The binder covers a largely hydrophobic surface of a PAS domain-containing protein from Burkholderiales. This surface runs from a helix rich in leucine and methionine across several strands to the neighboring loops, with charged residues around its edges. The binder is a helical miniprotein of 92 residues.

Target sequence: MAPVDSEDSDPGLARELDLMMQFLHLAPVGLLRVDRAGTIVLMNPTAAQLLALLGLGREAPGRLPNLFDLTDRVAPDIRTLVSLFNDDSGVVLDKYRVLLDKADAGGRPAGAPIALGITALRLPADPDSLMVVVTDESSTVRLQRLQSQWLR

Starting binder sequence: SSRVERIKDALFRPARAAVDHFRATGRSPEEPELVERLAPFVDRFLDRYADRSPRLFETVAALAFLAFAALGGPDSSEASQEFLRLLDEDRR

Co-folded model of the target and the binder:
Amino acid sequence: MAPVDSEDSDPGLARELDLMMQFLHLAPVGLLRVDRAGTIVLMNPTAAQLLALLGLGREAPGRLPNLFDLTDRVAPDIRTLVSLFNDDSGVVLDKYRVLLDKADAGGRPAGAPIALGITALRLPADPDSLMVVVTDESSTVRLQRLQSQWLR
Amino acid sequence: SSRVERIKDALFRPARAAVDHFRATGRSPEEPELVERLAPFVDRFLDRYADRSPRLFETVAALAFLAFAALGGPDSSEASQEFLRLLDEDRR
């Protein structure tokens, strides 16, 4: 529920929120805002689709979706890198690649690679938040692997 | 303000580079057209939020920047550093 603010009229604020929601829906990349604990406070539909690959929607009862919890199994360094970033603003993650391995019964990759790229910024006006983009890097990884990884 | 215009320039520079790159390489026309559709939304948002909420202004600017940089191809690191410097300038 949007906050009621006596400084802004409801129609003007509602129109601007609607324009922002249109932008978020049009973006073909996953967009999120997370807090310092990793709790996801805003995400667009593309982010939800991509993060579902990491288990979004399978949280324990009563637990809010959390970016670090989602990435811990495949890329635990993300939590560490974010925690070690001490400036009030800057690039916290720069196209950090997350590989999602699907293994057969023998532990070998089973099928086309699934990969995400994650970039995260810390902003000066809200240093307790991360602004995050998640991209699908699967095609890029697949092309890179066709030359090298079929020989493993 | 001149700060807002410099932030817009830093934000839209990767979008222009993305459009130019995709058109020069003959890749999918949807990506350049999508960038061109999104840019006016972002421009209007930044103008409207410049005087209302620094957090909302920076949130919208950062989300747009991240989207355009992700669409813009291989290297946005210099653009990201400049964008953040411009946002950070008022904190001094």

Nothing here is measured in a lab: both the structures and the effect of each change are computed. Every trial changes the best design so far and is compared with it.

## Trial 1: L63→M

L63, in the binder's third helix, rests against L31 on a target strand. With methionine there, predicted binding is improved, and the change is kept. M63 touches target L24 and M131 instead, while binder T59 gains a hydrogen bond to target R33. The flexible, unbranched side chain probably fits better between the target's helix and strands.

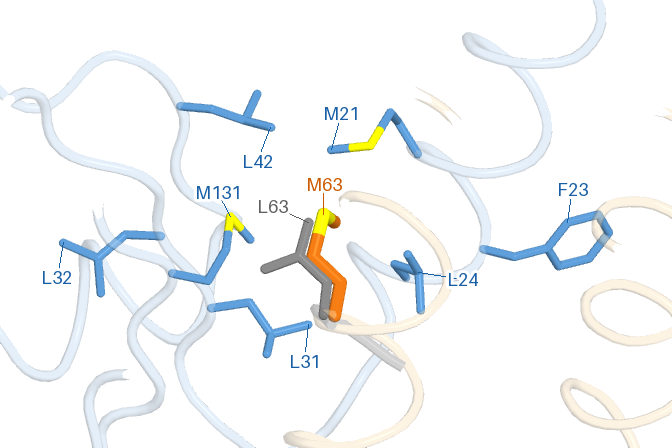
L63→M among target L24, L31 and M131, with the old side chain in gray, the new one in orange and target residues in blue. Dashes in these pictures mark polar contacts in a single prediction; a bond that most other predictions lack is treated as absent in the text.

## Trial 2: D88→R

D88, in the binder's fourth helix, touches P124 in a target loop. Reversing its charge leaves predicted binding essentially unchanged, so aspartate stays. Arginine retains that contact and adds a hydrogen bond to target S89, which suggests that the sign of the charge matters little here.

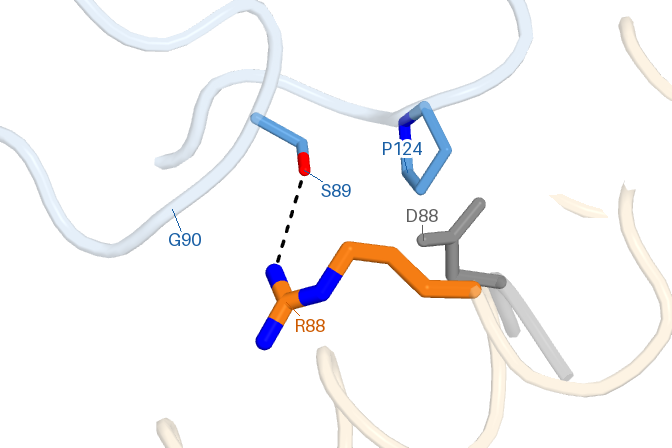
D88→R beside target S89 and P124.

## Trial 3: L84→Y + D88→Q

In the same helix, binder L84 lies against target G90 and V91, and D88 against target P124. Predicted binding is sharply reduced, and both changes are dropped. The binder can no longer be placed reliably, so its new contacts are unknown. Since position 88 tolerates arginine, the bulky tyrosine is the likelier cause, but neither change is tested alone.

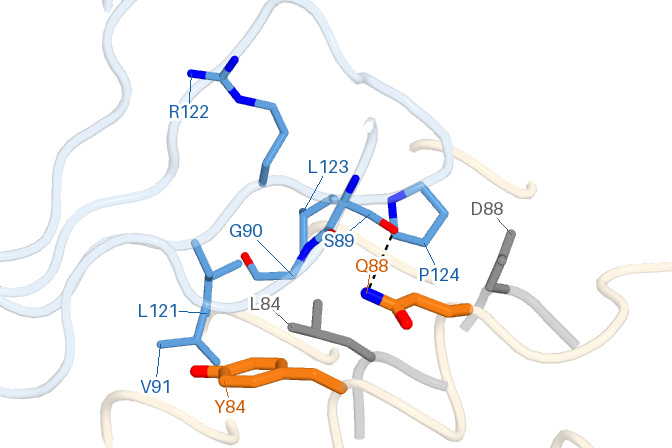
L84→Y + D88→Q near target G90, V91, L121 and P124.

## Trial 4: L34→F + R37→Q

Both positions are in the binder's second helix, where L34 touches target L26 and P28 and R37 has no consistent partner. Together the changes improve predicted binding and are carried forward. F34 lies against target A27 and P28, and Q37 reaches target F23. Aromatic rings often pack well on proline, and glutamine may suit this nonpolar edge better than a charge, but their contributions cannot be separated.

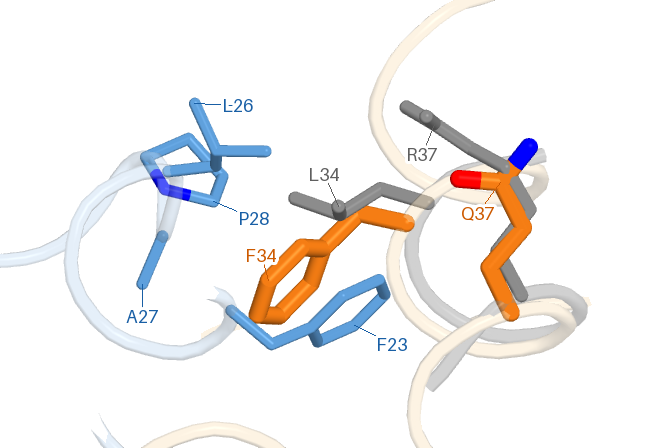
L34→F + R37→Q beside target F23, L26, A27 and P28.

## Trial 5: V60→W + L87→F

Binder V60, in the third helix, touches target M20, while L87, in the fourth, touches target P124. The result is a large reduction in predicted binding, and the pair is discarded. W60 additionally reaches target L24 and F87 reaches target L123, but binder A62 and L66 each lose a contact with the strands. One or both rings may be wedging the surfaces apart.

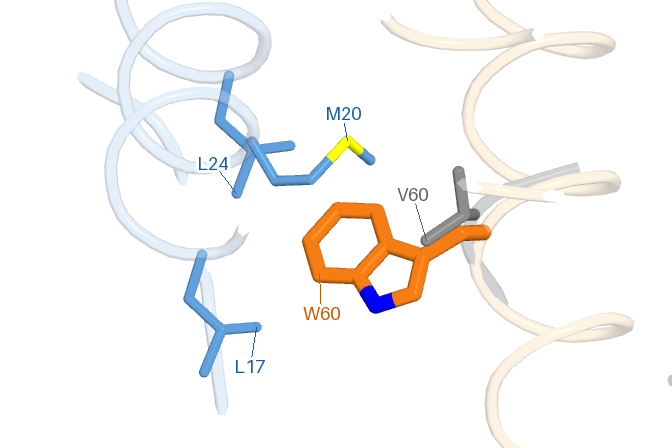
V60→W near target L17, M20 and L24.

## Trial 6: Q37→V

Binder Q37 sits against F23 on the target's helix. Predicted binding is about the same with valine, and glutamine remains. V37 touches F23 too, so this contact apparently does not require glutamine's amide group.

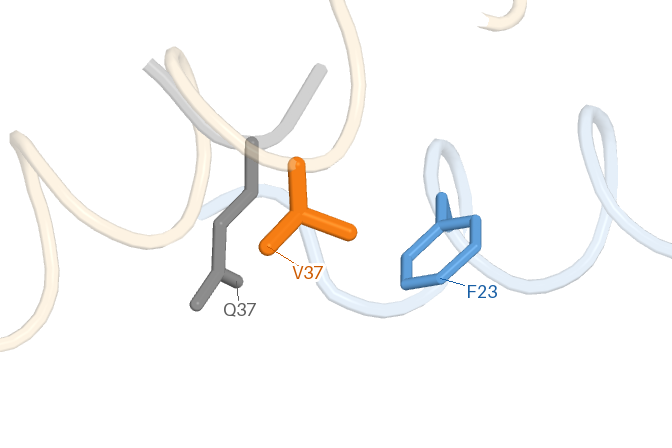
Q37→V next to target F23.

## Trial 7: L86→A

L86, in the binder's fourth helix, makes no lasting contact with the target. Shortening it improves predicted binding, and alanine joins the best design so far. A86 has no consistent partner either, so the contacts do not explain the gain. An indirect effect on how the helix settles is possible.

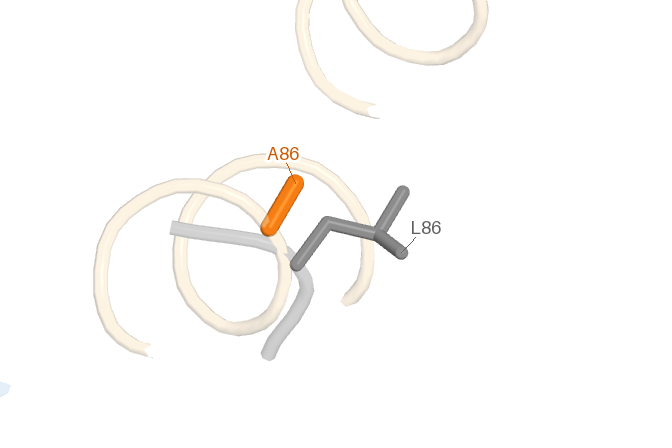
L86→A, with no target residue close enough to be drawn.

## Trial 8: E58→N + S77→L

E58, in the binder's third helix, lies against target P124 and A125 and hydrogen-bonds to the backbone of A125. S77, in the fourth, hydrogen-bonds to target D94. Predicted binding hardly moves, and neither change is adopted. The shorter N58 only grazes the loop, while L77 rests on target V91 and D94. The new packing may offset the lost hydrogen bonds, or those bonds may contribute little.

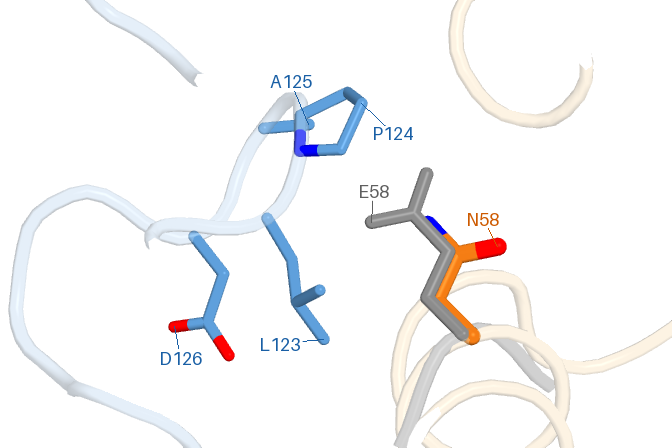
E58→N beside target L123, P124, A125 and D126.

## Trial 9: E58→W + S77→Y

The same two binder residues, hydrogen-bonded to target A125 and D94, now become aromatic. This reduces predicted binding, so both originals stay. W58 touches target P124 and A125, and Y77 touches target V91 and D94. Binder R55 loses its contacts with target A125 and D126 and lies near the like-charged target R33. Because trial 8 gives up the same hydrogen bonds without a penalty, added bulk is the more plausible problem.

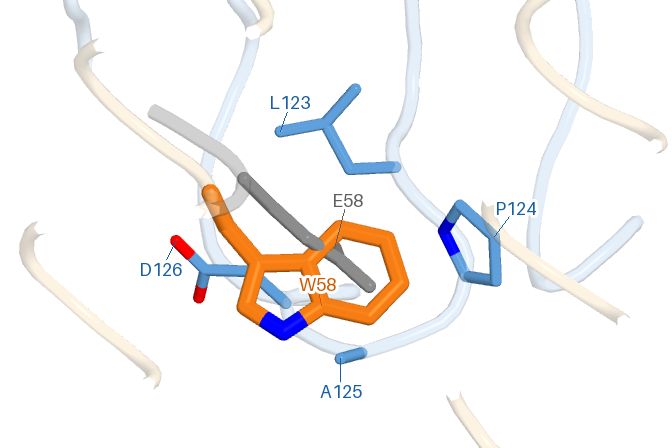
E58→W against the target loop from L123 to D126.

## Trial 10: G73→E

G73, in a binder loop, hydrogen-bonds through its backbone to target K95. Glutamate leaves predicted binding effectively unchanged and is not kept. E73 only brushes K95 and forms no salt bridge, a reminder that nearby opposite charges do not necessarily pair.

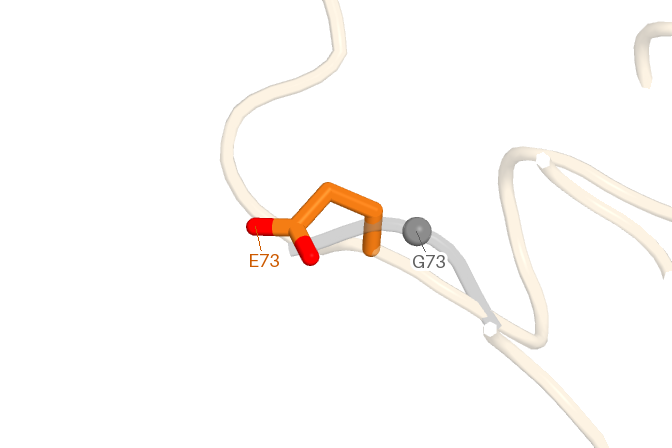
G73→E, with no target residue near enough to be shown.

## Trial 11: F41→Y

From the binder's second helix, F41 covers target E16, L19, M20 and F23. Adding a hydroxyl makes no appreciable difference to predicted binding, and phenylalanine is retained. Y41 keeps the three hydrophobic partners and loses E16. The ring, common to both residues, probably does the useful work.

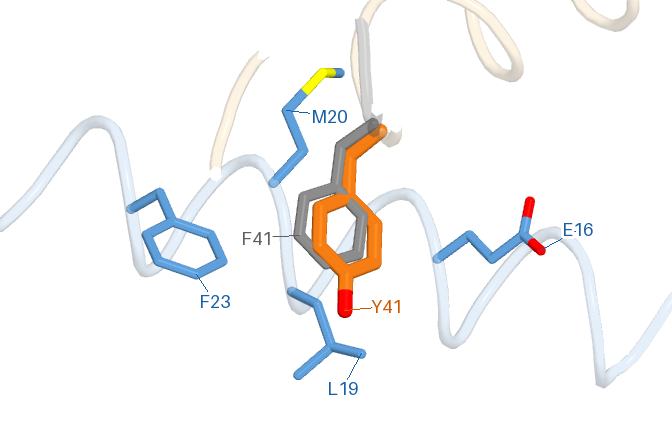
F41→Y against target E16, L19, M20 and F23.

## Trial 12: S77→I

Binder S77, the hydrogen-bond partner of target D94, is changed alone this time. Predicted binding holds level, so serine stays. I77 packs against target V91 and D94, and farther away binder R52 gains a salt bridge with target D8. As with leucine, nonpolar contact seems an even trade for the hydrogen bond.

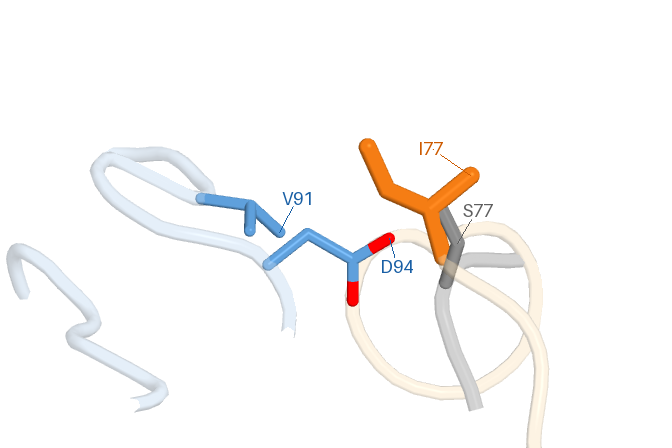
S77→I beside target V91 and D94.

## Trial 13: L87→E

Binder L87 presses against target P124. With glutamate in its place, predicted binding is greatly reduced, and the change is rejected. E87 still touches P124, but binder R55 loses contact with A125 and D126 in the same target loop. Proline offers a carboxylate no hydrogen bond, so the charge is probably costly to shield from water. The phenylalanine of trial 5 may be too large instead, though it is not tested alone.

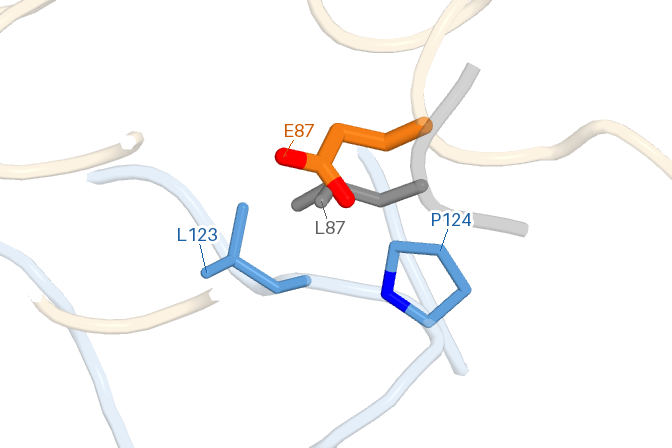
L87→E beside target L123 and P124.

## Trial 14: R48→L

R48, in the binder's second helix, touches target L13 and forms a salt bridge with target E16. Predicted binding is little changed by leucine, which is not taken forward. L48 contacts both residues without the charge pairing, suggesting that packing can substitute for this salt bridge.

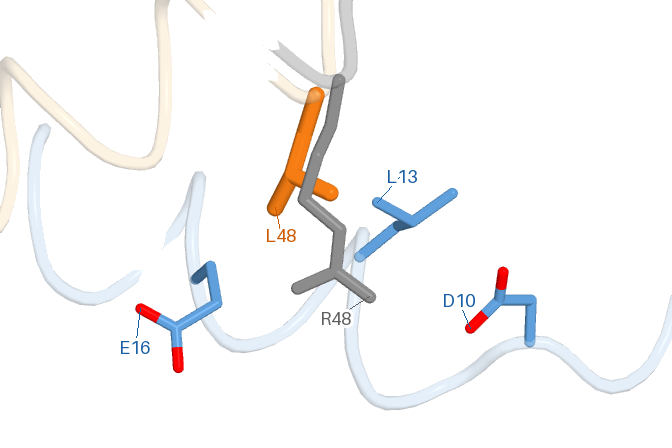
R48→L near target D10, L13 and E16.

## Trial 15: A70→G + P74→G

A70, late in the binder's third helix, touches target V29. P74, in the following loop, hydrogen-bonds through its backbone to target K95. The two glycines improve predicted binding, and both are kept. G70 lightly contacts target V29, V133 and T135, while G74 preserves the bond to K95 and binder G73 loses its own. Extra room or backbone freedom may help this turn settle, but the contacts offer no clear explanation, and neither change can be credited alone.

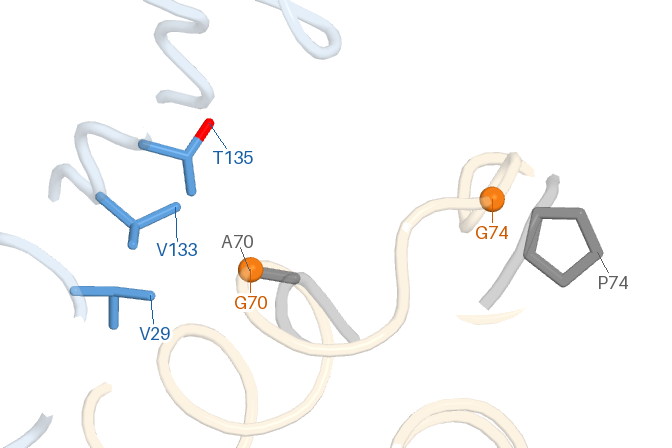
A70→G + P74→G, with target V29, V133 and T135.

## Trial 16: E58→W

Tryptophan alone now replaces binder E58, which lies along target P124 and A125 and hydrogen-bonds to the latter's backbone. A steep reduction in predicted binding follows, so glutamate stays. W58 touches only A125, and binder R55 again loses target D126. Since asparagine is tolerated in trial 8 without the hydrogen bond, the large ring probably fits poorly against this loop.

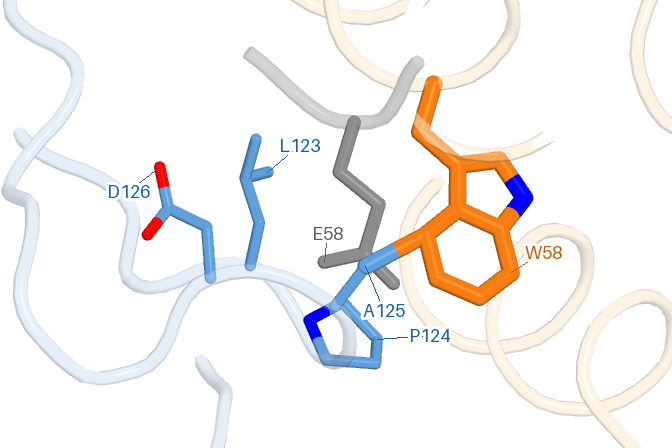
E58→W next to target L123, P124, A125 and D126.

## The resulting design

The best design overall comes from trial 15 and carries L34→F + R37→Q + L63→M + A70→G + P74→G + L86→A. Its predicted binding is greatly improved over the start, and its interface is modelled with confidence.

Final binder sequence: SSRVERIKDALFRPARAAVDHFRATGRSPEEPEFVEQLAPFVDRFLDRYADRSPRLFETVAAMAFLAFAGLGGGDSSEASQEFLRALDEDRR

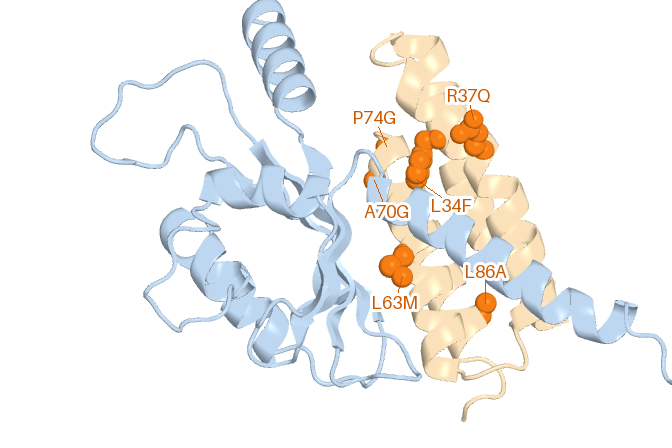
The whole final complex, with the target in pale blue, the binder in pale orange and side chains that differ from the start as orange spheres.

## What this target wants

The predictions favor a closely fitted hydrophobic center. Binder L38, F41, V42, F45 and V60 cover the target helix around M20, and F34 caps target P28. A flexible methionine at binder position 63 bridges target L24 and M131, while A62, F65, L66 and L84 cover the strands around target L121 and M131. Against target P124, binder position 87 is best left as leucine. Of these positions, 38, 42, 45, 62, 65 and 66 are never varied, so their roles rest on modelled contacts alone.

Away from the center, the predictions favor alanine at binder position 86 and the glycine pair at 70 and 74. Binder positions 37, 48, 73, 77 and 88 accept quite different side chains, and extra polar contacts at the edges do not reliably help.

The clearest things to avoid are a negative charge at binder position 87 and tryptophan at 58. Larger aromatic rings at 60, 77, 84 and 87 also deserve caution, although they are tested only in pairs of changes.